Client: My target is a carboxymuconolactone decarboxylase family protein from Pseudomonadota: METMFDKGMQVRREMFGPELAEVAWNTATDFTRPFHDLMTRYCFGETWGDPELGRRERSLATLSMLIAQGKELEIKMHVKAGLTNGLTFEEIRALVLHAMIYCGVPAAFTALRAAEAAFAELAAAGAGSQPA

The starting antibody Fv is: VH: QVQLVQSGAEVKKPGSSVKVSCKASGYTFRELATSWVRQAPGQGLEYLGYIISGIGLLNYNEKFKGRVTITADKSTSTAYMELSSLRSEDTAVYYCARLDFDGNTGRYRSVWGQGTMVTVSS VL: DVVMTQSPLSLPVTLGQPASISCRSSQSLLDDYGLNQLNWFQQRPGQSPRRLIYKASFRDSGVPDRFSGSGSGTDFTLKISRVEAEDVGVYYCMQSFESTPTFGQGTKLEIK

Folding the sequences together gives this model.
Amino acid sequence: METMFDKGMQVRREMFGPELAEVAWNTATDFTRPFHDLMTRYCFGETWGDPELGRRERSLATLSMLIAQGKELEIKMHVKAGLTNGLTFEEIRALVLHAMIYCGVPAAFTALRAAEAAFAELAAAGAGSQPA
Amino acid sequence: QVQLVQSGAEVKKPGSSVKVSCKASGYTFRELATSWVRQAPGQGLEYLGYIISGIGLLNYNEKFKGRVTITADKSTSTAYMELSSLRSEDTAVYYCARLDFDGNTGRYRSVWGQGTMVTVSS
Amino acid sequence: DVVMTQSPLSLPVTLGQPASISCRSSQSLLDDYGLNQLNWFQQRPGQSPRRLIYKASFRDSGVPDRFSGSGSGTDFTLKISRVEAEDVGVYYCMQSFESTPTFGQGTKLEIK
């Protein structure tokens, strides 16, 4: 039987890769474990896993909020997750341009920089894997 | 199955240019990036650069800046690498590697071409 | 430039015995997410390279579990628990931490 934790971990693996999900959970300390448990169940299981608003749409919303807050690292993480959830390079650029209107040029420029860094990281990581 | 097919071997004189093509076949996935790597005979691998084809973002290894040009043609699923002002030291097998995203499974895929031998000799 | 240094450069091994290859980077490869951006590639004779290990310790799909990667920061190790005849080839580490990846010199694994 799948628990909410198991569901949340699966969503986390799908969005951010099993590597990040594994590291985050396996290196959790007594101090940080309750946070990761709640985030896994609540953020990924209950919310991201809820089909009422699809993962693609949730990525657009999450990126918009992160851009408004200026969370450069999290923008970069969610650009990658957004691609996994069905966004395109062109749609991410369009979102950043849209955010310039409502969040201002400095926030949008931070997002543009984070998006380019995310794309560069994906390209660098992709230099080798066998076909299917 | 995704496969990358590169253009055939070339013999070039010093000072000339070479343009190697890399064509994807059997692709249903979204291309994210194409990278170029070379290997001189009996030597290791050396990264030349990449293109993120959806937005045209380029990165070149500084060693080759000014001599290497990487382009892509999305309509034919073909990437190109051109190396100018060839020297004997540029004799190598040139590989393309492509990073794709499969929107149906949410997984990234990377595949390498078969390699293109470029020989620079007088 | 991140310099990647492998040792040994030549590794003769008896079939069935373990093998270990070291890779050292000139700077830390630990990224903002807590992952090491270090990859291991295998190139069998006459073939294109293929990735074995990514992010220091994660096996790529279809890679036998006798291959394992470990290490963090600047020091990394690829281990083969029991070398088989099909493992002959050259092994490269590659950093994907910087926007321009760089490879180690390669380690040629041969059967004694």

How does it sit?

Consultant: The structures are modelled, so every effect on binding is a prediction rather than a measurement. Numbering runs sequentially along each chain. Heavy L32, I52 and I55 gather around target F89, while heavy CDR3 follows the target's C-terminal stretch. The light chain covers target E19 to V23 and the patch of L73, K76 and M77.

Client: What about heavy I55->V + heavy F101->L + heavy R107->Y + light F58->W? In order, the old residues touch target F89 and F119, T84, nothing steadily, and E19.

Consultant: This candidate comes out ahead in the prediction and becomes the running best. Heavy Y107 lies against target S129 to P131, and light W58 spans target P18, E19 and E22. Heavy V55 keeps target F89, while heavy L101 makes only glancing contact. The new aromatics may explain the gain, though neither is isolated.

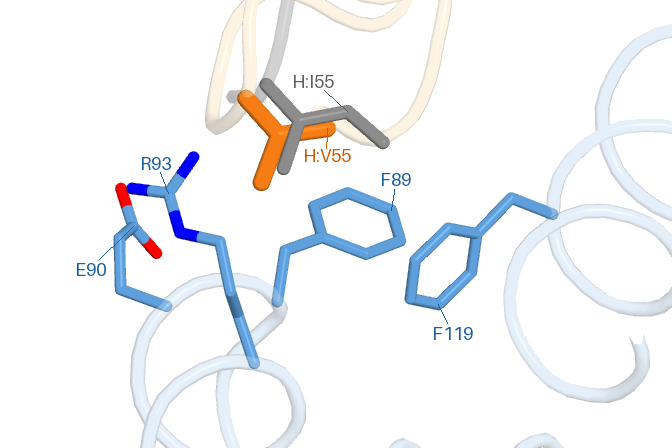
Heavy I55->V near target F89 and F119, with the old side chain gray, the new orange and target residues blue. The close-ups each come from a single predicted structure, whose polar contacts are dashed; some don't hold up in repeat predictions, and the text doesn't count them.

Client: And heavy L32->I, which rests on target F89?

Consultant: It falls far behind in the prediction, with no reliable placement. The contacts don't explain so large an effect.

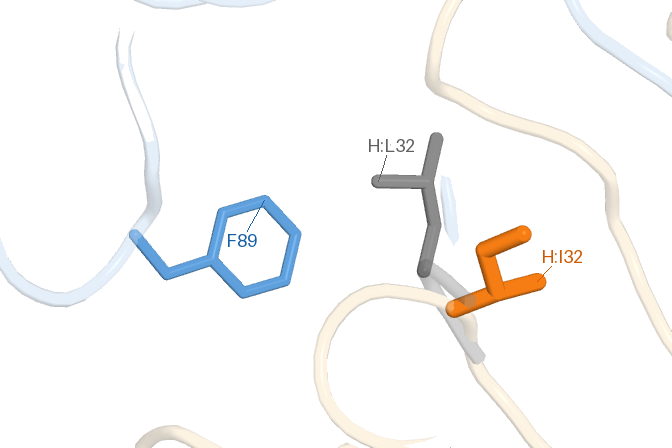
Heavy L32->I beside target F89.

Client: Take heavy G54->F + heavy Y108->E + heavy S110->T + light S99->Y. Heavy Y108 meets target L122 and A127; the others touch little.

Consultant: The modelled interface deteriorates sharply, leaving the pose uncertain. Trading a packed ring for a charge may contribute, as may added bulk elsewhere.

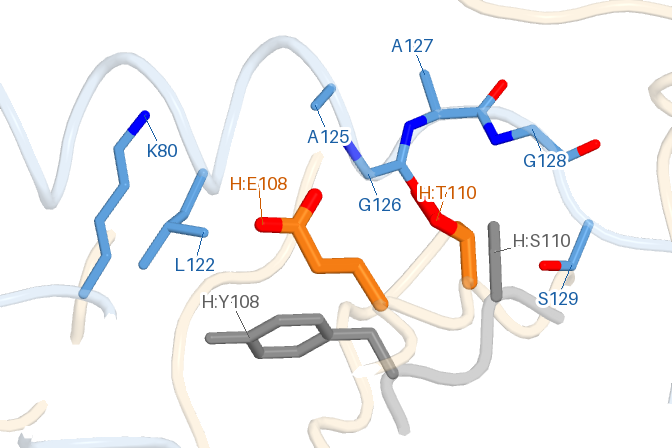
Heavy Y108->E + heavy S110->T near target L122 and A127.

Client: How about heavy G106->D + light L35->F + light S61->N + light P101->A? Light L35 covers target E19, L20 and V23, light P101 meets target A124, and the others only graze.

Consultant: It is inferior by the score. Light F35 finds no new partners, light A101 loses target A124, and the binder shifts, which may loosen heavy CDR3.

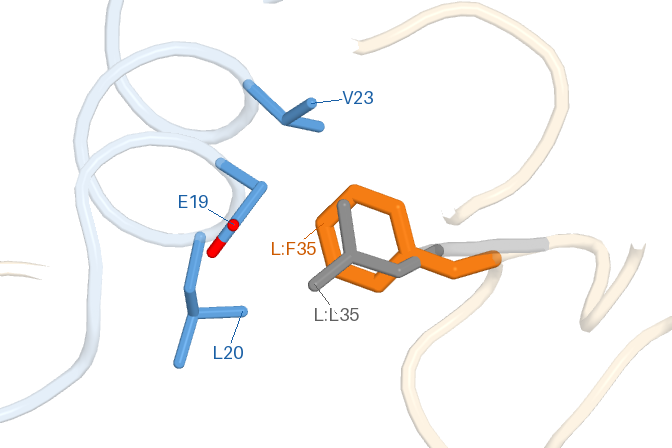
Light L35->F against target E19, L20 and V23.

Client: What of heavy L32->I + heavy G54->A + heavy L57->M? The first sits on target F89, the second brushes it, and the third touches target E116 and F119.

Consultant: The modelled interface improves, and all three carry forward. Heavy I32 and A54 both press on target F89, and heavy M57 adds target A120. Snugger packing is a plausible reason. Since heavy I32 fares badly alone, its effect apparently depends on its companions.

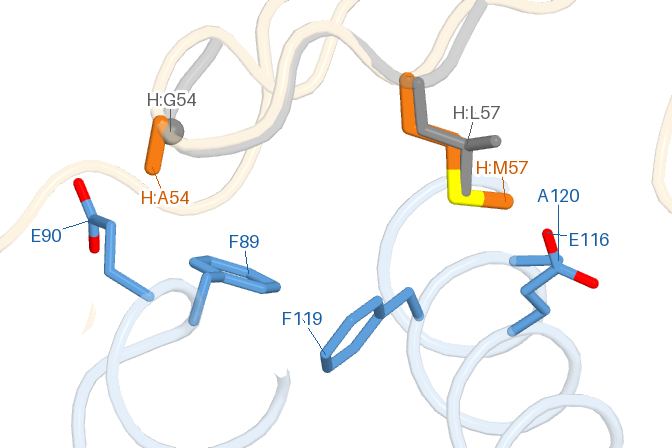
Heavy L57->M + heavy G54->A near target F89, F119 and A120.

Client: Consider light Y54->K + light D60->Y + light S99->F. The tyrosine hydrogen-bonds to target E19; the others skim target S129 and A124.

Consultant: That candidate is far inferior by the score. Light K54 forms a salt bridge with target E19, but light K55 loses its own, suggesting competition. Light F99 reaches target A117 and A120, while light Y60 has no steady partner.

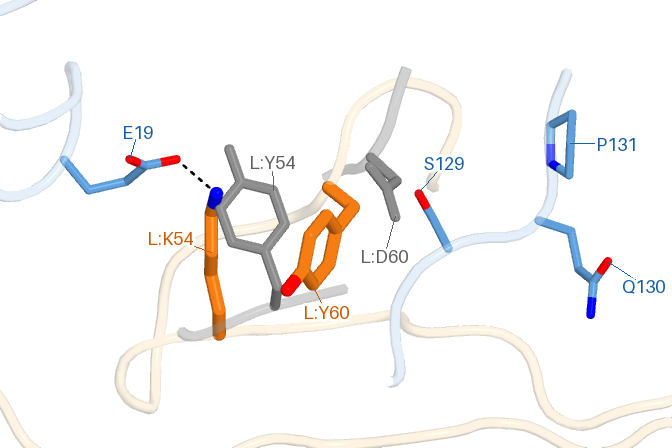
Light Y54->K + light D60->Y near target E19 and S129.

Client: And light Y33->R + light G34->E + light D60->R + light S61->P? Light Y33 nestles among target L20, L73, K76 and M77; the rest hardly touch.

Consultant: It comes out far behind in the prediction, without a dependable pose. Arginine may suit that largely hydrophobic, lysine-bearing patch poorly, but any of the changes could matter.

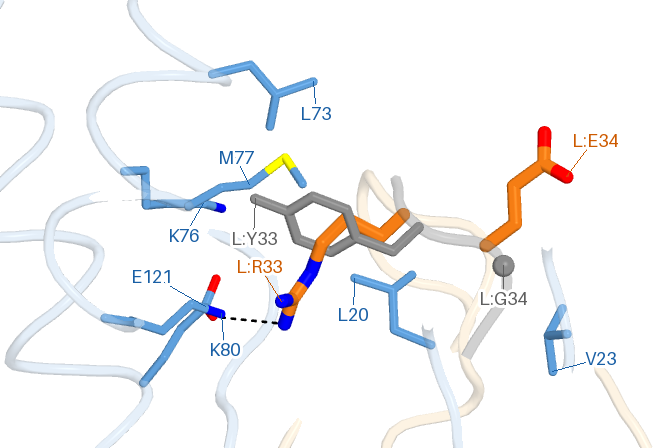
Light Y33->R + light G34->E near target L20, L73, K76 and M77.

Client: What does heavy L99->K do? The leucine lies against target G126.

Consultant: It is superior by the score and joins the running best. The lysine hydrogen-bonds to the backbone of target L122, and heavy G106 and Y108 gain backbone bonds to target A132 and Q130. An amine probably suits the exposed carbonyls near this helix end.

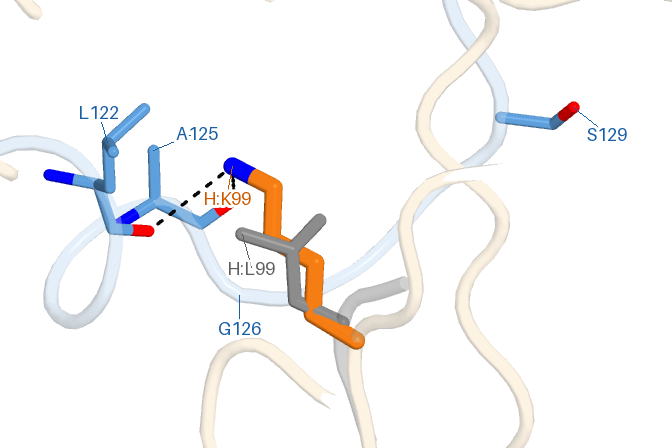
Heavy L99->K near target L122 and G126.

Client: How about heavy Y50->K + heavy Y108->I + light Y54->Q? These tyrosines touch, respectively, target A123; L122, Q130 and A132; and E19 and Q130.

Consultant: The modelled interface deteriorates greatly, and no trustworthy pose emerges. Removing three rings probably strips away too much packing.

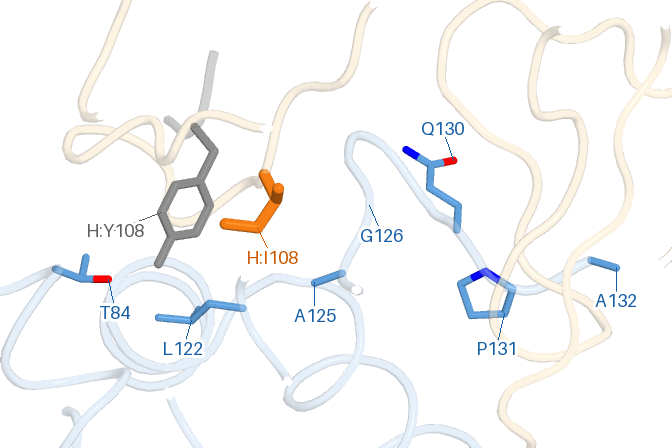
Heavy Y108->I near target L122, Q130 and A132.

Client: And heavy G106->L? The glycine bonds to target A132, backbone to backbone.

Consultant: This comes out ahead in the prediction and is kept. Leucine preserves that bond and adds packing against target E14 and T84, probably filling space that glycine leaves empty.

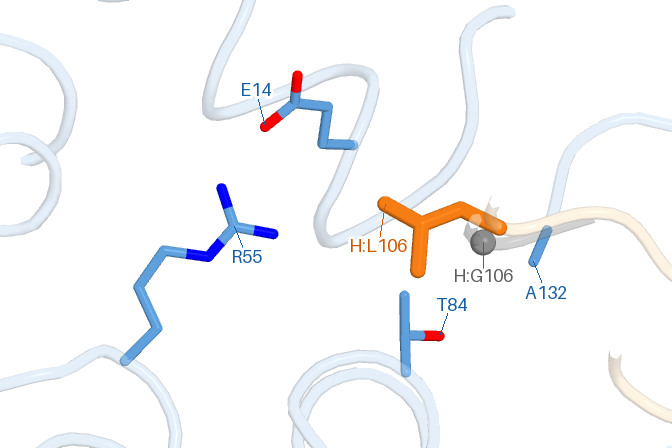
Heavy G106->L near target E14, T84 and A132.

Client: Take heavy R30->S + heavy A33->I + light Y54->N. The arginine bonds to the backbone of target L83 and L87, the alanine meets target A123, and the tyrosine touches target E19 and Q130.

Consultant: By the score, it is far inferior. Heavy I33 adds target F89 and L122, but heavy I32 and I52 lose contacts, suggesting crowding. The hydrogen bonds from the arginine and tyrosine also vanish.

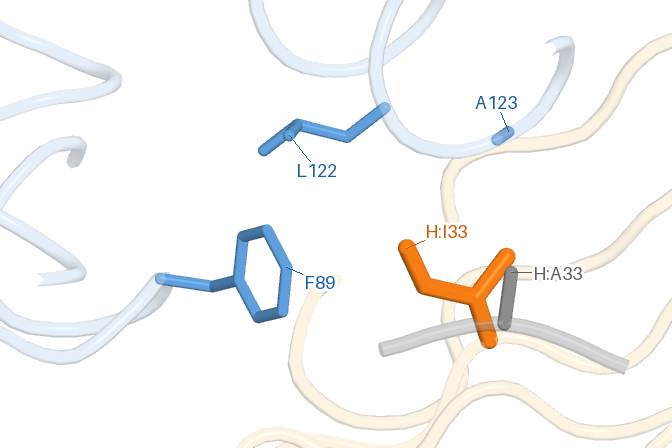
Heavy A33->I near target F89, L122 and A123.

Client: What about heavy R109->Y + light Y54->N + light M94->L? Light Y54 holds target E19 and Q130; the others skim the C-terminal stretch.

Consultant: The prediction puts it far behind. Heavy Y109 gains target P131, but light N54 scarcely reaches target E19, and heavy L106 loses target E14 and A132. Those losses probably outweigh the gain.

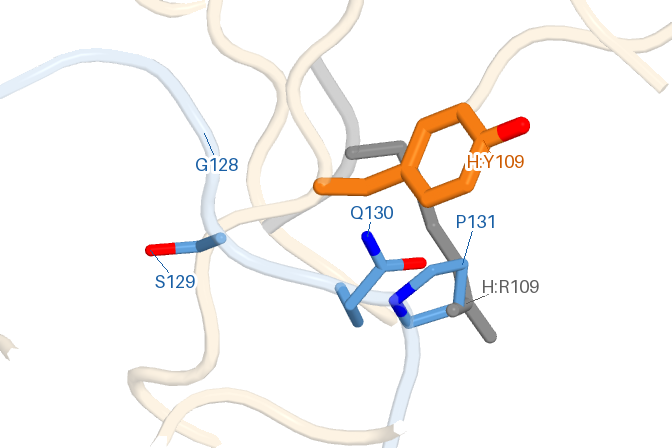
Heavy R109->Y beside target G128 to P131.

Client: And heavy Y50->I + heavy L101->H + light D60->Y? The first meets target A123, the second touches little, and the third bonds to the backbone of target S129.

Consultant: The modelled interface deteriorates severely. Heavy I50 keeps target A123, heavy H101 has no stable partner, and light Y60 trades the hydrogen bond for packing on target A127. The pose moves, which may explain why heavy CDR2 sheds contacts.

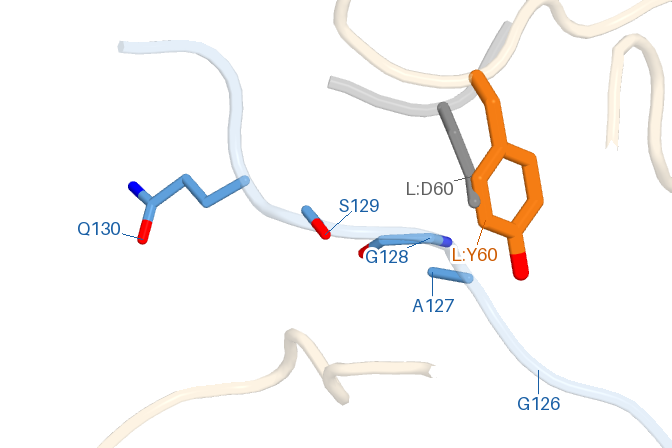
Light D60->Y near target A127 and S129.

Client: What of heavy Y107->F alone? The tyrosine rests on target Q130 and P131.

Consultant: It comes out behind in the prediction. Phenylalanine keeps only target Q130, and light S61 loses its backbone bond to target S129. The hydroxyl may help position the target's tail.

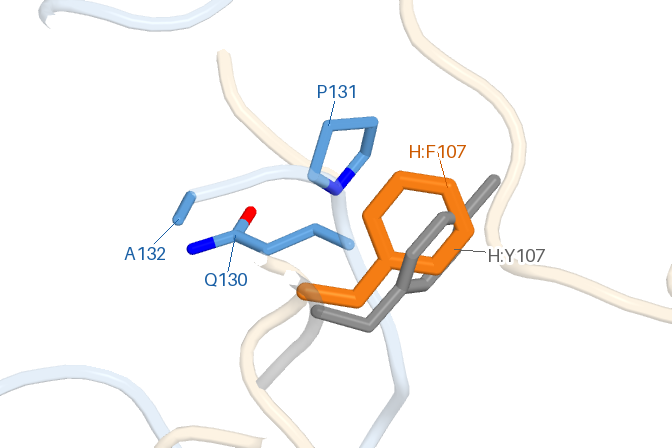
Heavy Y107->F beside target Q130 and P131.

Client: And heavy Y108->N? This tyrosine contacts target L122, Q130 and A132, with a backbone bond to Q130.

Consultant: That is inferior by the score. Asparagine makes no lasting contact, and heavy L106 and Y107 lose tail contacts too, so the ring probably braces the loop against the tail.

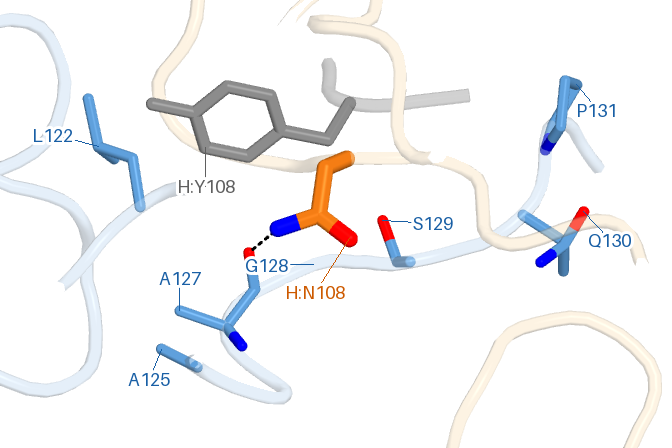
Heavy Y108->N near target L122 and Q130.

Client: Consider heavy L58->T + heavy S110->L + light W58->F. The leucine has no steady partner, the serine bonds to the backbone of target G128, and the tryptophan covers target P18, E19 and E22.

Consultant: The modelled interface deteriorates. Heavy T58 stays unengaged, heavy L110 loses the bond, and light F58 keeps only target E19. Either loss could be responsible.

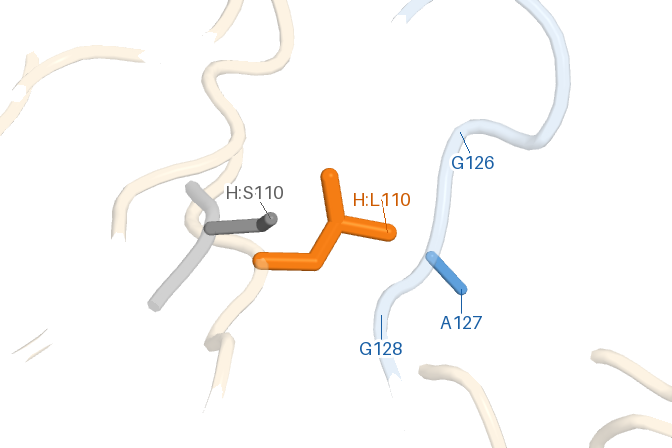
Heavy S110->L beside target G126 to G128.

Client: How about heavy A54->K + heavy V55->N + heavy Y107->F + light S61->N? The first two sit on the target's F89 patch, the tyrosine touches target Q130 and P131, and the serine bonds to target S129.

Consultant: It lands far behind in the prediction, with no credible placement. Polar side chains may disrupt the packing around target F89, and heavy F107 is already unfavorable alone.

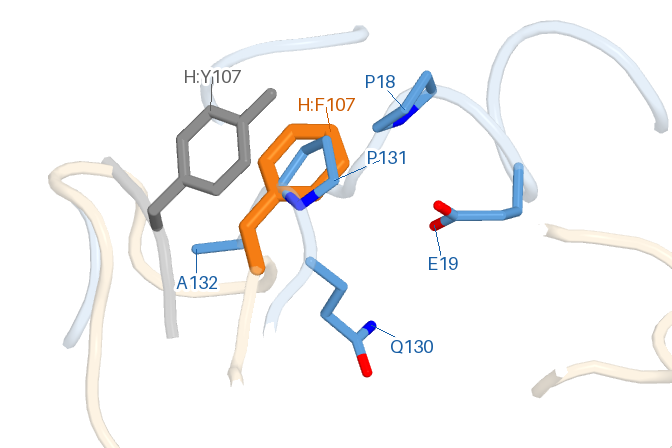
Heavy Y107->F, laid onto the earlier design's pose, near target Q130 and P131.

Client: Which design is best overall?

Consultant: The one carrying heavy L32->I + G54->A + I55->V + L57->M + L99->K + F101->L + G106->L + R107->Y, together with light F58->W. It is far superior to the start by the score, with a confidently predicted interface: VH: QVQLVQSGAEVKKPGSSVKVSCKASGYTFREIATSWVRQAPGQGLEYLGYIISAVGMLNYNEKFKGRVTITADKSTSTAYMELSSLRSEDTAVYYCARKDLDGNTLYYRSVWGQGTMVTVSS VL: DVVMTQSPLSLPVTLGQPASISCRSSQSLLDDYGLNQLNWFQQRPGQSPRRLIYKASWRDSGVPDRFSGSGSGTDFTLKISRVEAEDVGVYYCMQSFESTPTFGQGTKLEIK

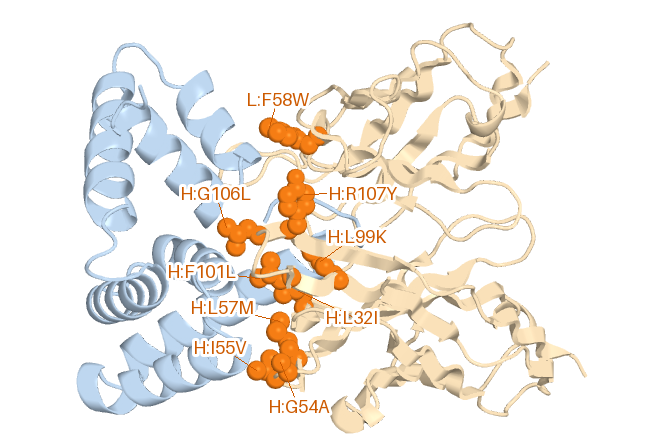
The whole final complex, with the target pale blue, the binder pale orange and side chains that differ from the start as orange spheres.

Client: So what does this target want from a binder?

Consultant: The predictions favor nonpolar side chains around target F89 and F119, supplied jointly by heavy I32, I52, A54, V55 and M57. Along the target's last helix and tail, they favor a hydrogen-bonding lysine at heavy 99, leucine at heavy 106, and tyrosines at heavy 107 and 108, each supported by a single change.

With less certainty, since the changes come in groups, they favor aromatics at light 33, 54 and 58 around target P18 to E22, and hydrogen bonds to the target backbone from heavy R30, heavy S110 and light D60. They argue against putting charges on the hydrophobic patches, shrinking packed rings, or trading those hydrogen bonds for bulk.